# Tracing mutations in a nanobody against a plasmid stabilization protein

The target was a plasmid stabilization protein from Planctomycetota.

Target sequence: MTYTVVWKPAAEDELARMWTDAADRAAVTAAANDIDRLLGSSPHDQGESRSGAVRVMFLHPLGVFFHTEDEDRIVSVLRVWRVT

Starting nanobody, numbered sequentially along the chain: QVKLEESGGGLVQAGRSLRLSCAASEHSFSTFIMGWFRQAPGKERESVAVISGGSSYISYADSVKGRFTISRDNAKKTLYLQMNSLKPEDTAVYYCAAESRRGKEGDSWGQGTQVTVSS

Predicted starting complex, target first:
């Protein structure tokens, strides 16, 4: 079952800021790609529960908070940050 | 995979202006984080300016702040770099790049356009 992955404006801006750095830009893109793909195919297999329906997932060098709405088949990426 | 094509480079005198364009071939252009990068001979590639898909995040290298302006036109699928008050140190190949979180091959890069600033 496939979900539509939506990166919220705050998460997109956070990703853009991290992508600006030259040292590991390709790794940032690769991790974002893998997160998008995994959340689109199997969001309930990813990460751990945090609060209510919000889950956290880590995929080096990134962490994300996301929320899955099963009735609509939407996964929302709410925040993204660099994990050192 | 998005295809990117830069144009607008050339030879100009210091103090003059150039406007670079980057044409994209992808319907979802508005969702891409995009940027201009440059590489001078013997130097590492550096970021010049980055803009988010919604244009709510814009960043510039310190060396170009106040002189360069990044912008995008989502209807025309085009990224721009307005380069004012050009200096010899701005001489480089300028590359357009797009963050491709949904592509399989990582970030997309254009072939580059040469900008040469003579004193």
């Amino acid at each position: 079952m496939t979900y539509t992955v939506v990166w919220k404006p705050a998460a997109e801006d956070e990703l853009a800021r991290m992508w600006t750095d030259a040292a590991d830009r390709a790794a940032v893109t690769a991790a974002a790609n893998d997160i998008d793909r995994l959340l689109g195919s199997s969001p309930h297999d990813q990460g751990e529960s945090r609060s209510g329906a919000v889950r956290v997932m880590f995929l080096h060098p990134l962490g994300v908070f996301f929320h899955t709405e099963d009735e609509d088949r939407i996964v929302s990426v709410l925040r993204v940050w660099r994990v050192t | 995979q998005v295809k990117l094509e830069e144009s607008g480079g050339g030879l100009v005198q210091a103090g003059r202006s150039l406007r670079l364009s980057c044409a994209a071939s992808e319907h979802s252009f508005s969702t891409f984080i995009m940027g201009w990068f440059r590489q001078a001979p013997g130097k590492e590639r550096e970021s010049v300016a980055v803009i988010s898909g919604g244009s709510s995040y814009i960043s510039y290298a310190d060396s170009v702040k106040g002189r360069f302006t990044i912008s995008r036109d989502n209807a025309k699928k085009t990224l721009y770099l307005q380069m004012n008050s050009l200096k010899p140190e701005d001489t480089a190949v300028y590359y357009c790049a797009a963050e491709s979180r949904r592509g399989k091959e990582g970030d997309s890069w254009g072939q580059g356009t040469q900008v040469t600033v003579s004193s």

All structures and binding outcomes described here were computed rather than measured.

## Candidate 1

The nanobody's CDR2 received S to Y at position 52 and Y to G at position 57. S52 had hydrogen-bonded to target D13, while Y57 had rested against target D13, A16 and R17.

The pair was computed to be strongly unfavorable, and the starting design remained the template. No reliable bound structure emerged. Crowding at 52 or loss of the ring at 57 could have been responsible.

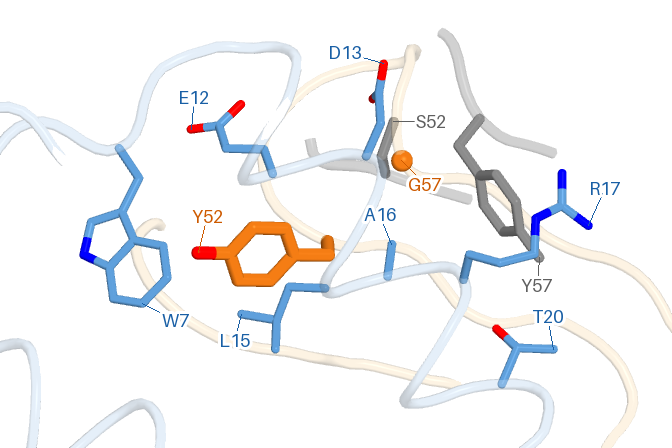
S to Y at position 52 and Y to G at position 57, with old side chains gray, new ones orange, and target residues, including D13, A16 and R17, blue. In every panel, a dashed line is a polar contact in that particular model; the text counts only contacts that most of the models share.

## Candidate 2

Next came I to L at position 33 in CDR1 and V to L at position 50 in CDR2. I33 had touched target L15, A16 and W19, and V50 target W19 and T20.

This candidate came out far behind in the prediction and could not be placed confidently. Leucine is also hydrophobic but branches differently, so packing around target W19 may depend on exact shape.

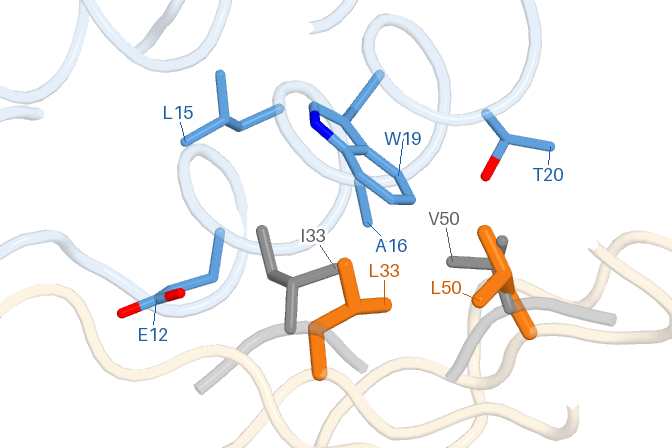
I to L at position 33 and V to L at position 50, with target L15, A16, W19 and T20.

## Candidate 3

CDR2 took G to Y at position 54 and S to T at position 56. G54 had grazed target E12, and S56 had hydrogen-bonded to target D13.

The mutations were predicted to be neutral and were not kept. Y54 lay against target P9 and E12, and T56 preserved the bond to D13, consistent with retaining a hydroxyl. The added contact brought no evident net benefit.

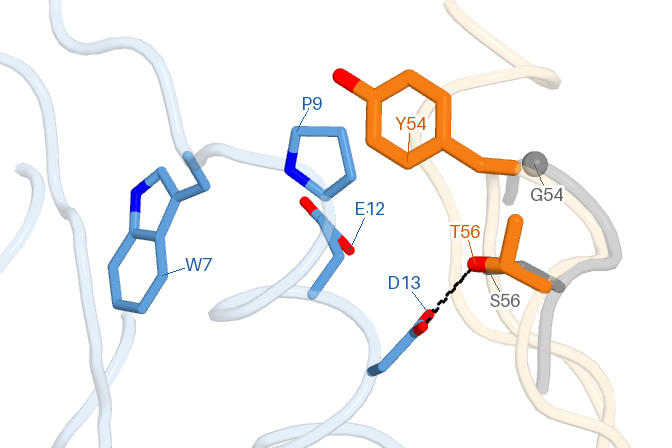
G to Y at position 54 and S to T at position 56, with target P9, E12 and D13.

## Candidate 4

This candidate combined M to L at position 34 in CDR1 with D to T at position 107 in CDR3. M34 had scarcely reached target W19. D107 had both packed against and hydrogen-bonded to target W19 and T29.

The pair was predicted to strengthen binding and became the template. T107 kept the hydrogen bonds but packed only against W19, while L34 stayed marginal. Binder E99 gained a hydrogen bond to target T29, and the backbone of binder R102 gained one to target N33. Threonine may have supplied polar contacts without the cost of partly burying a charge, though neither mutation was tested alone.

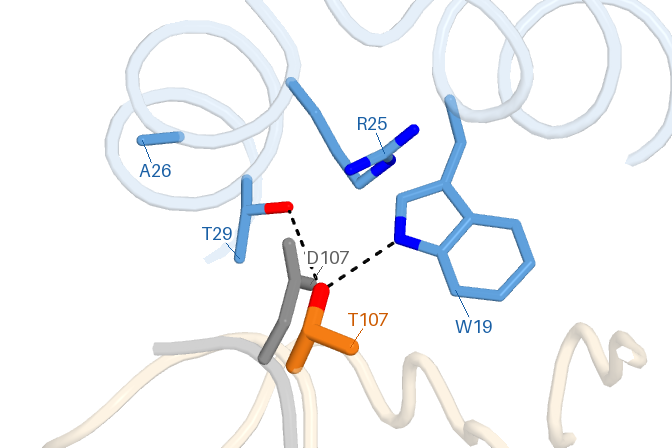
D to T at position 107, with target W19, R25 and T29.

## Candidate 5

The mutations were G to M at position 35 in CDR1 and R to S at position 101 in CDR3. G35 had lightly touched target W19. R101 had lain against target W7 and L15 and formed a salt bridge with E12.

The calculation strongly disfavored the pair and gave no dependable complex. Serine lacks arginine's reach and charge, and methionine may not have fitted in glycine's place.

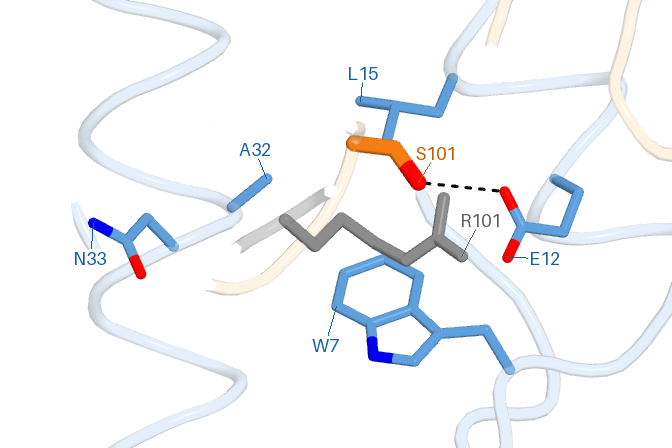
R to S at position 101, with target W7, E12 and L15.

## Candidate 6

L to I at position 34 accompanied G to N at position 53 in CDR2. L34 had only brushed target W19, while the G53 backbone had hydrogen-bonded to target E12.

Binding was predicted to weaken greatly, and the binder's placement was uncertain. Either mutation might have disturbed the local backbone, but there were no reliable contacts to explain the result.

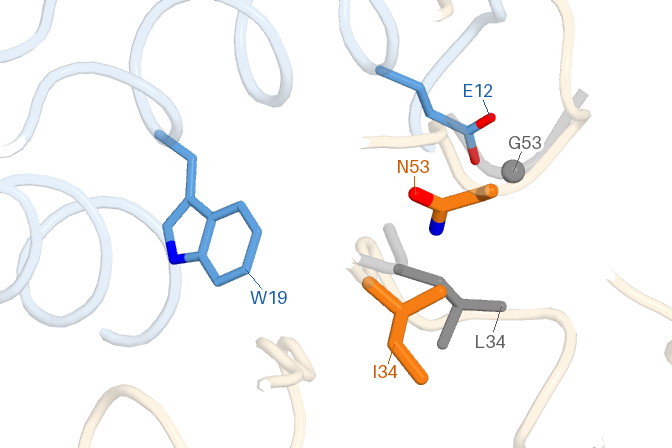
L to I at position 34 and G to N at position 53, with target E12 and W19.

## Candidate 7

The template received T to I at position 31 in CDR1 and S to D at position 59 in CDR2. The old residues had made glancing contact with target E12 and T20, respectively.

These mutations were predicted to be highly deleterious, leaving no trustworthy binding arrangement. Such faint original contacts did not explain so large an effect.

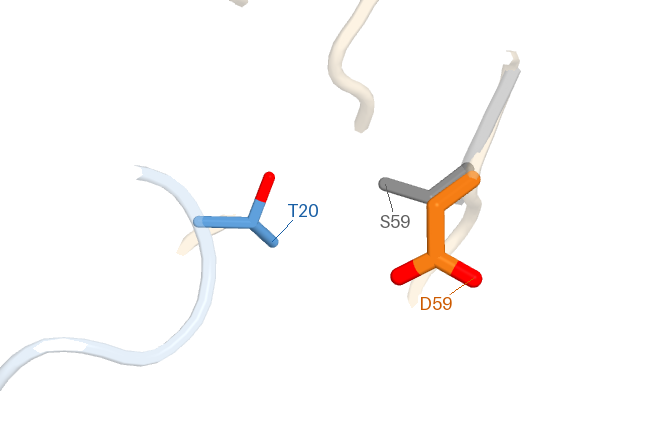
S to D at position 59, with target T20.

## Candidate 8

This candidate carried S to D at position 52 and Y to F at position 57. S52 had hydrogen-bonded to target D13, and Y57 had covered target D13, A16 and R17.

It came out far behind in the prediction, without a convincing complex. Repulsion between binder D52 and target D13 was a plausible cause, although losing the tyrosine hydroxyl could also have mattered.

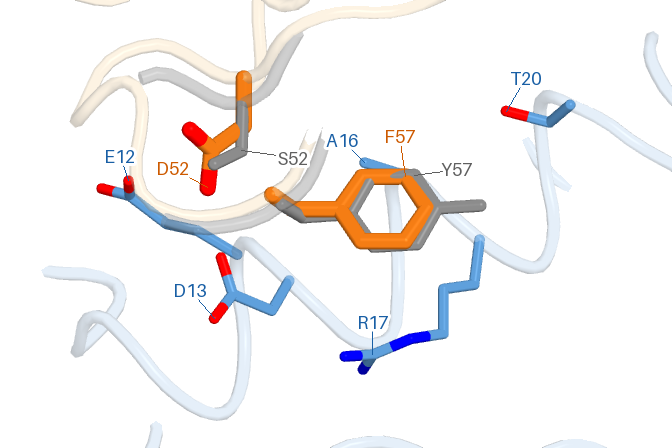
S to D at position 52 and Y to F at position 57, with target D13, A16 and R17.

## Candidate 9

CDR1 took I to W at position 33 and G to I at position 35. I33 had sat against target L15, A16 and W19, while G35 had barely reached W19.

The combination was computed to be very unfavorable, and its bound geometry was unresolved. Both side chains grew, possibly overfilling the space around target W19.

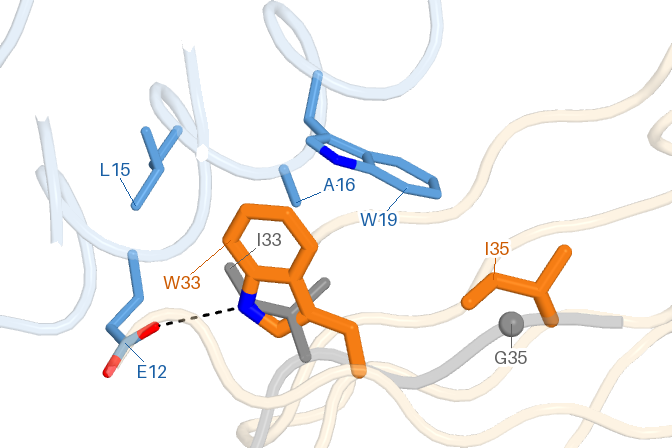
I to W at position 33 and G to I at position 35, with target L15, A16 and W19.

## Candidate 10

T to H at position 31 was paired with S to M at position 59. T31 had skimmed target E12, and S59 target T20.

The calculation disfavored this candidate, so the template stood. H31 remained at the fringe of E12, while M59 packed against T20. These contacts offered no clear reason for the decline.

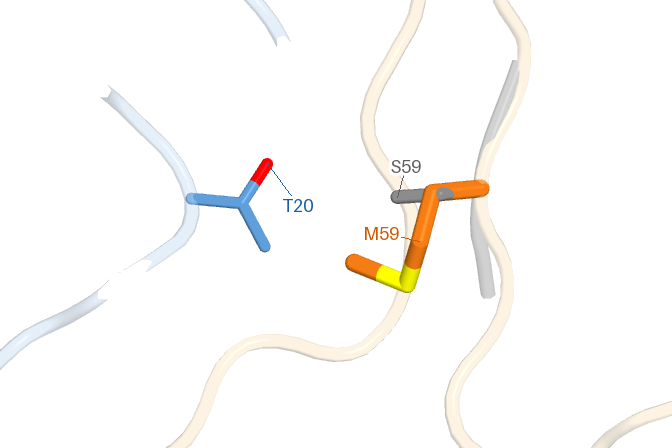
S to M at position 59, with target T20.

## Candidate 11

CDR2 received Y to W at position 57 and S to E at position 59. Y57 had leaned on target D13, A16 and R17, while S59 had just touched target T20.

The pair was predicted to weaken binding sharply, and no credible complex was found. Tryptophan may have been too bulky against the helix, or an acid unwelcome at 59, as was also possible in candidate 7.

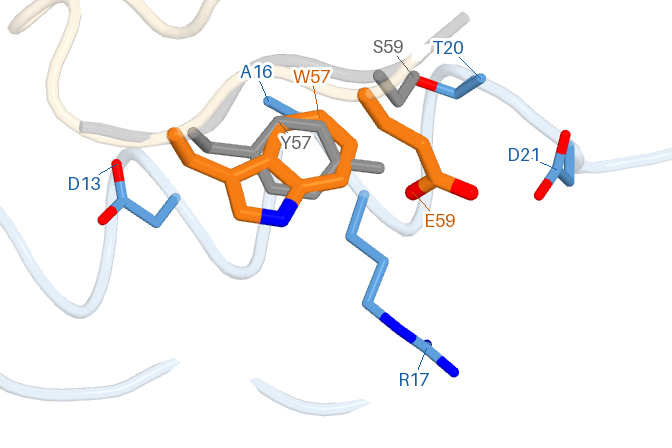
Y to W at position 57 and S to E at position 59, with target D13, R17, T20 and D21.

## Candidate 12

The mutations were T to S at position 31 and T to I at position 107. T31 had grazed target E12. T107 had hydrogen-bonded to target W19 and T29 and packed against W19.

Together they were predicted to be strongly deleterious. S31 stayed peripheral, and I107 packed against target W19, R25 and T29 without hydrogen bonding. Binder E99 also lost its bond to T29, and the backbones of binder R102 and G103 lost theirs to target N33. A polar group at 107 may therefore have helped position CDR3.

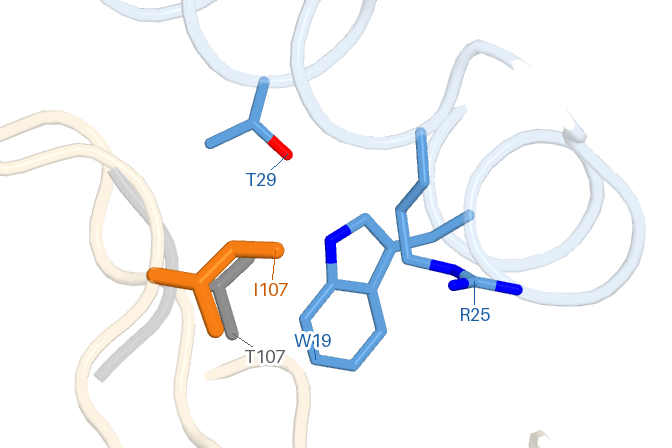
T to I at position 107, with target W19, R25 and T29.

## Candidate 13

G to S at position 53 came with E to F at position 99 in CDR3. The G53 backbone had hydrogen-bonded to target E12. E99 had packed against target W19 and T29 and hydrogen-bonded to T29.

This candidate came out ahead in the prediction and became the template. S53 hydrogen-bonded to E12, and F99 contacted target L15, W19, T29 and A32. The backbones of binder S100 and R101 gained bonds to target N33. Meanwhile, R101 left target L15, and binder R102 lost its bond to N33 and its salt bridge with target D36. An aromatic ring probably suited this largely nonpolar patch better than a carboxylate, although S53 may have contributed.

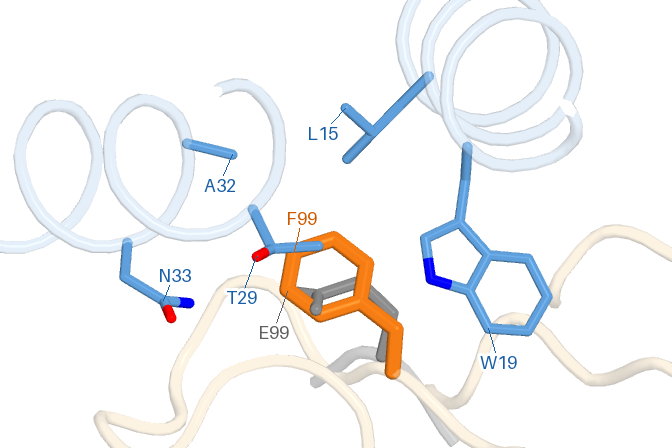
E to F at position 99, with target L15, W19, T29 and A32.

## Candidate 14

CDR3 took F to G at position 99 and G to Y at position 103. F99 had nestled among target L15, W19, T29 and A32, and the G103 backbone had hydrogen-bonded to target N33.

The pair was computed to be unfavorable and was dropped. G99 hardly reached W19 and T29, and Y103 only brushed N33. Binder S100 lost its bond to N33, although R101 gained packing against target A32 and T107 a hydrogen bond to target T29. Those gains apparently could not offset the missing ring and backbone bonds.

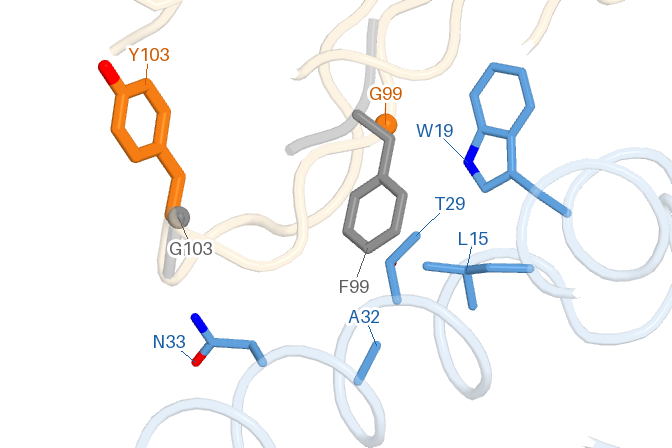
F to G at position 99 and G to Y at position 103, with target W19, T29 and N33.

## Candidate 15

F to Y at position 99 was combined with K to P at position 104, both in CDR3. F99 had contacted target L15, W19, T29 and A32, while K104 had scarcely touched target N33.

The calculation favored this candidate, making it the template. Y99 packed against W19 and T29 and hydrogen-bonded to N33 and the T29 backbone. P104 made no consistent target contact. Binder R101 gained packing against target D36, and R102 recovered its salt bridge there, while binder S100, R101 and G103 lost their backbone bonds to N33. The tyrosine hydroxyl may have replaced that anchoring, and proline may have stiffened the loop.

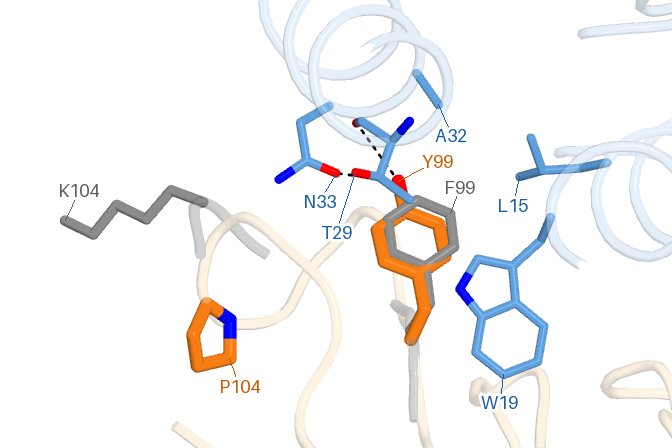
F to Y at position 99 and K to P at position 104, with target W19, T29 and N33.

## Candidate 16

The template received S to N at position 53 and R to K at position 102. S53 by then only grazed target E12. R102 had hydrogen-bonded to the target V5 backbone and met target D36 through packing and a salt bridge.

The pair was predicted to be neutral and was not adopted. N53 packed against and hydrogen-bonded to E12. K102 kept the V5 bond and the salt bridge but lost the packing. Small gains and losses may have cancelled. The tolerance of N53 here suggested that candidate 6 had suffered from I34 or from its different surroundings.

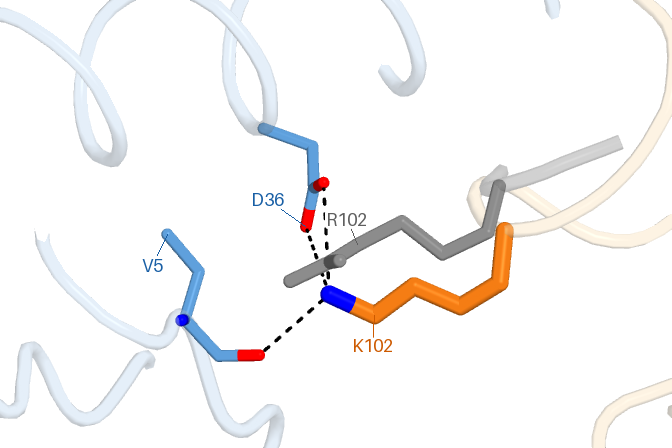
R to K at position 102, with target V5 and D36.

## Candidate 17

This candidate carried G to Q at position 35 and Y to E at position 99. G35 had lightly touched target W19. Y99 had packed against target W19 and T29 and hydrogen-bonded to N33 and the T29 backbone.

It came out far behind in the prediction, with no reliable placement. Losing tyrosine probably hurt, but earlier templates had accommodated E99, so crowding at 35 was also suspect.

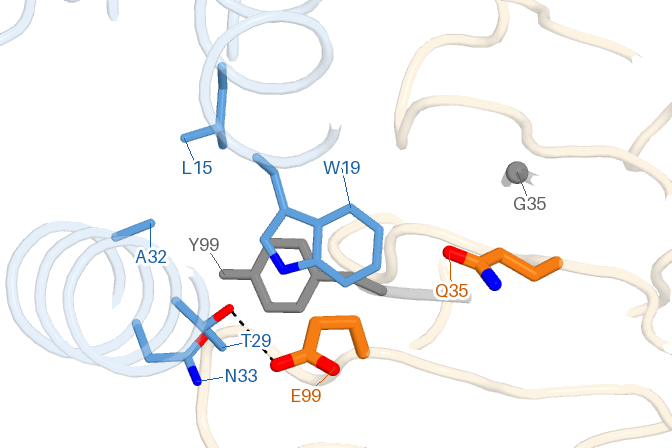
G to Q at position 35 and Y to E at position 99, with target W19, T29 and N33.

## The final design

Candidate 15 was the overall best, coming out far ahead of the start in the prediction, with a confidently modelled interface. It carried M to L at position 34, G to S at position 53, E to Y at position 99, K to P at position 104 and D to T at position 107.

Final sequence: QVKLEESGGGLVQAGRSLRLSCAASEHSFSTFILGWFRQAPGKERESVAVISSGSSYISYADSVKGRFTISRDNAKKTLYLQMNSLKPEDTAVYYCAAYSRRGPEGTSWGQGTQVTVSS

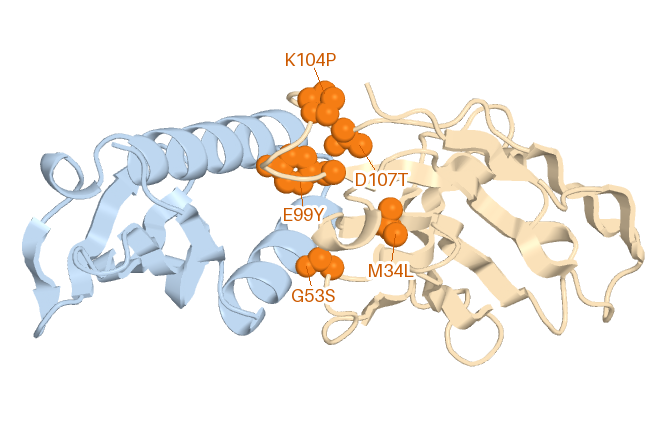
The final complex, with the target pale blue, the binder pale orange and side chains that differ from the start as orange spheres.

## What the predictions favored

The predictions favored a close fit around target W19, supplied by binder I33, framework F37, V50, A97, Y99 and T107. Position 99 did best with an aromatic ring bearing a hydroxyl, and 107 with a small, uncharged hydrogen-bonding residue. The preferred design also kept small hydroxyl residues at 52 and 56 facing target D13, and Y57 against the same helix. Long, positive side chains at 101 and 102 met target W7, E12, D36 and the V5 backbone.

The calculation disfavored candidates that reshaped binder positions 33 and 50, enlarged G35, replaced S52 or Y57, shortened R101, or removed the ring at 99 or the polar group at 107. Candidates altered at 31 or 59 also fell behind, despite little contact there. Because mutations always came in pairs, these preferences for individual positions remained inferences.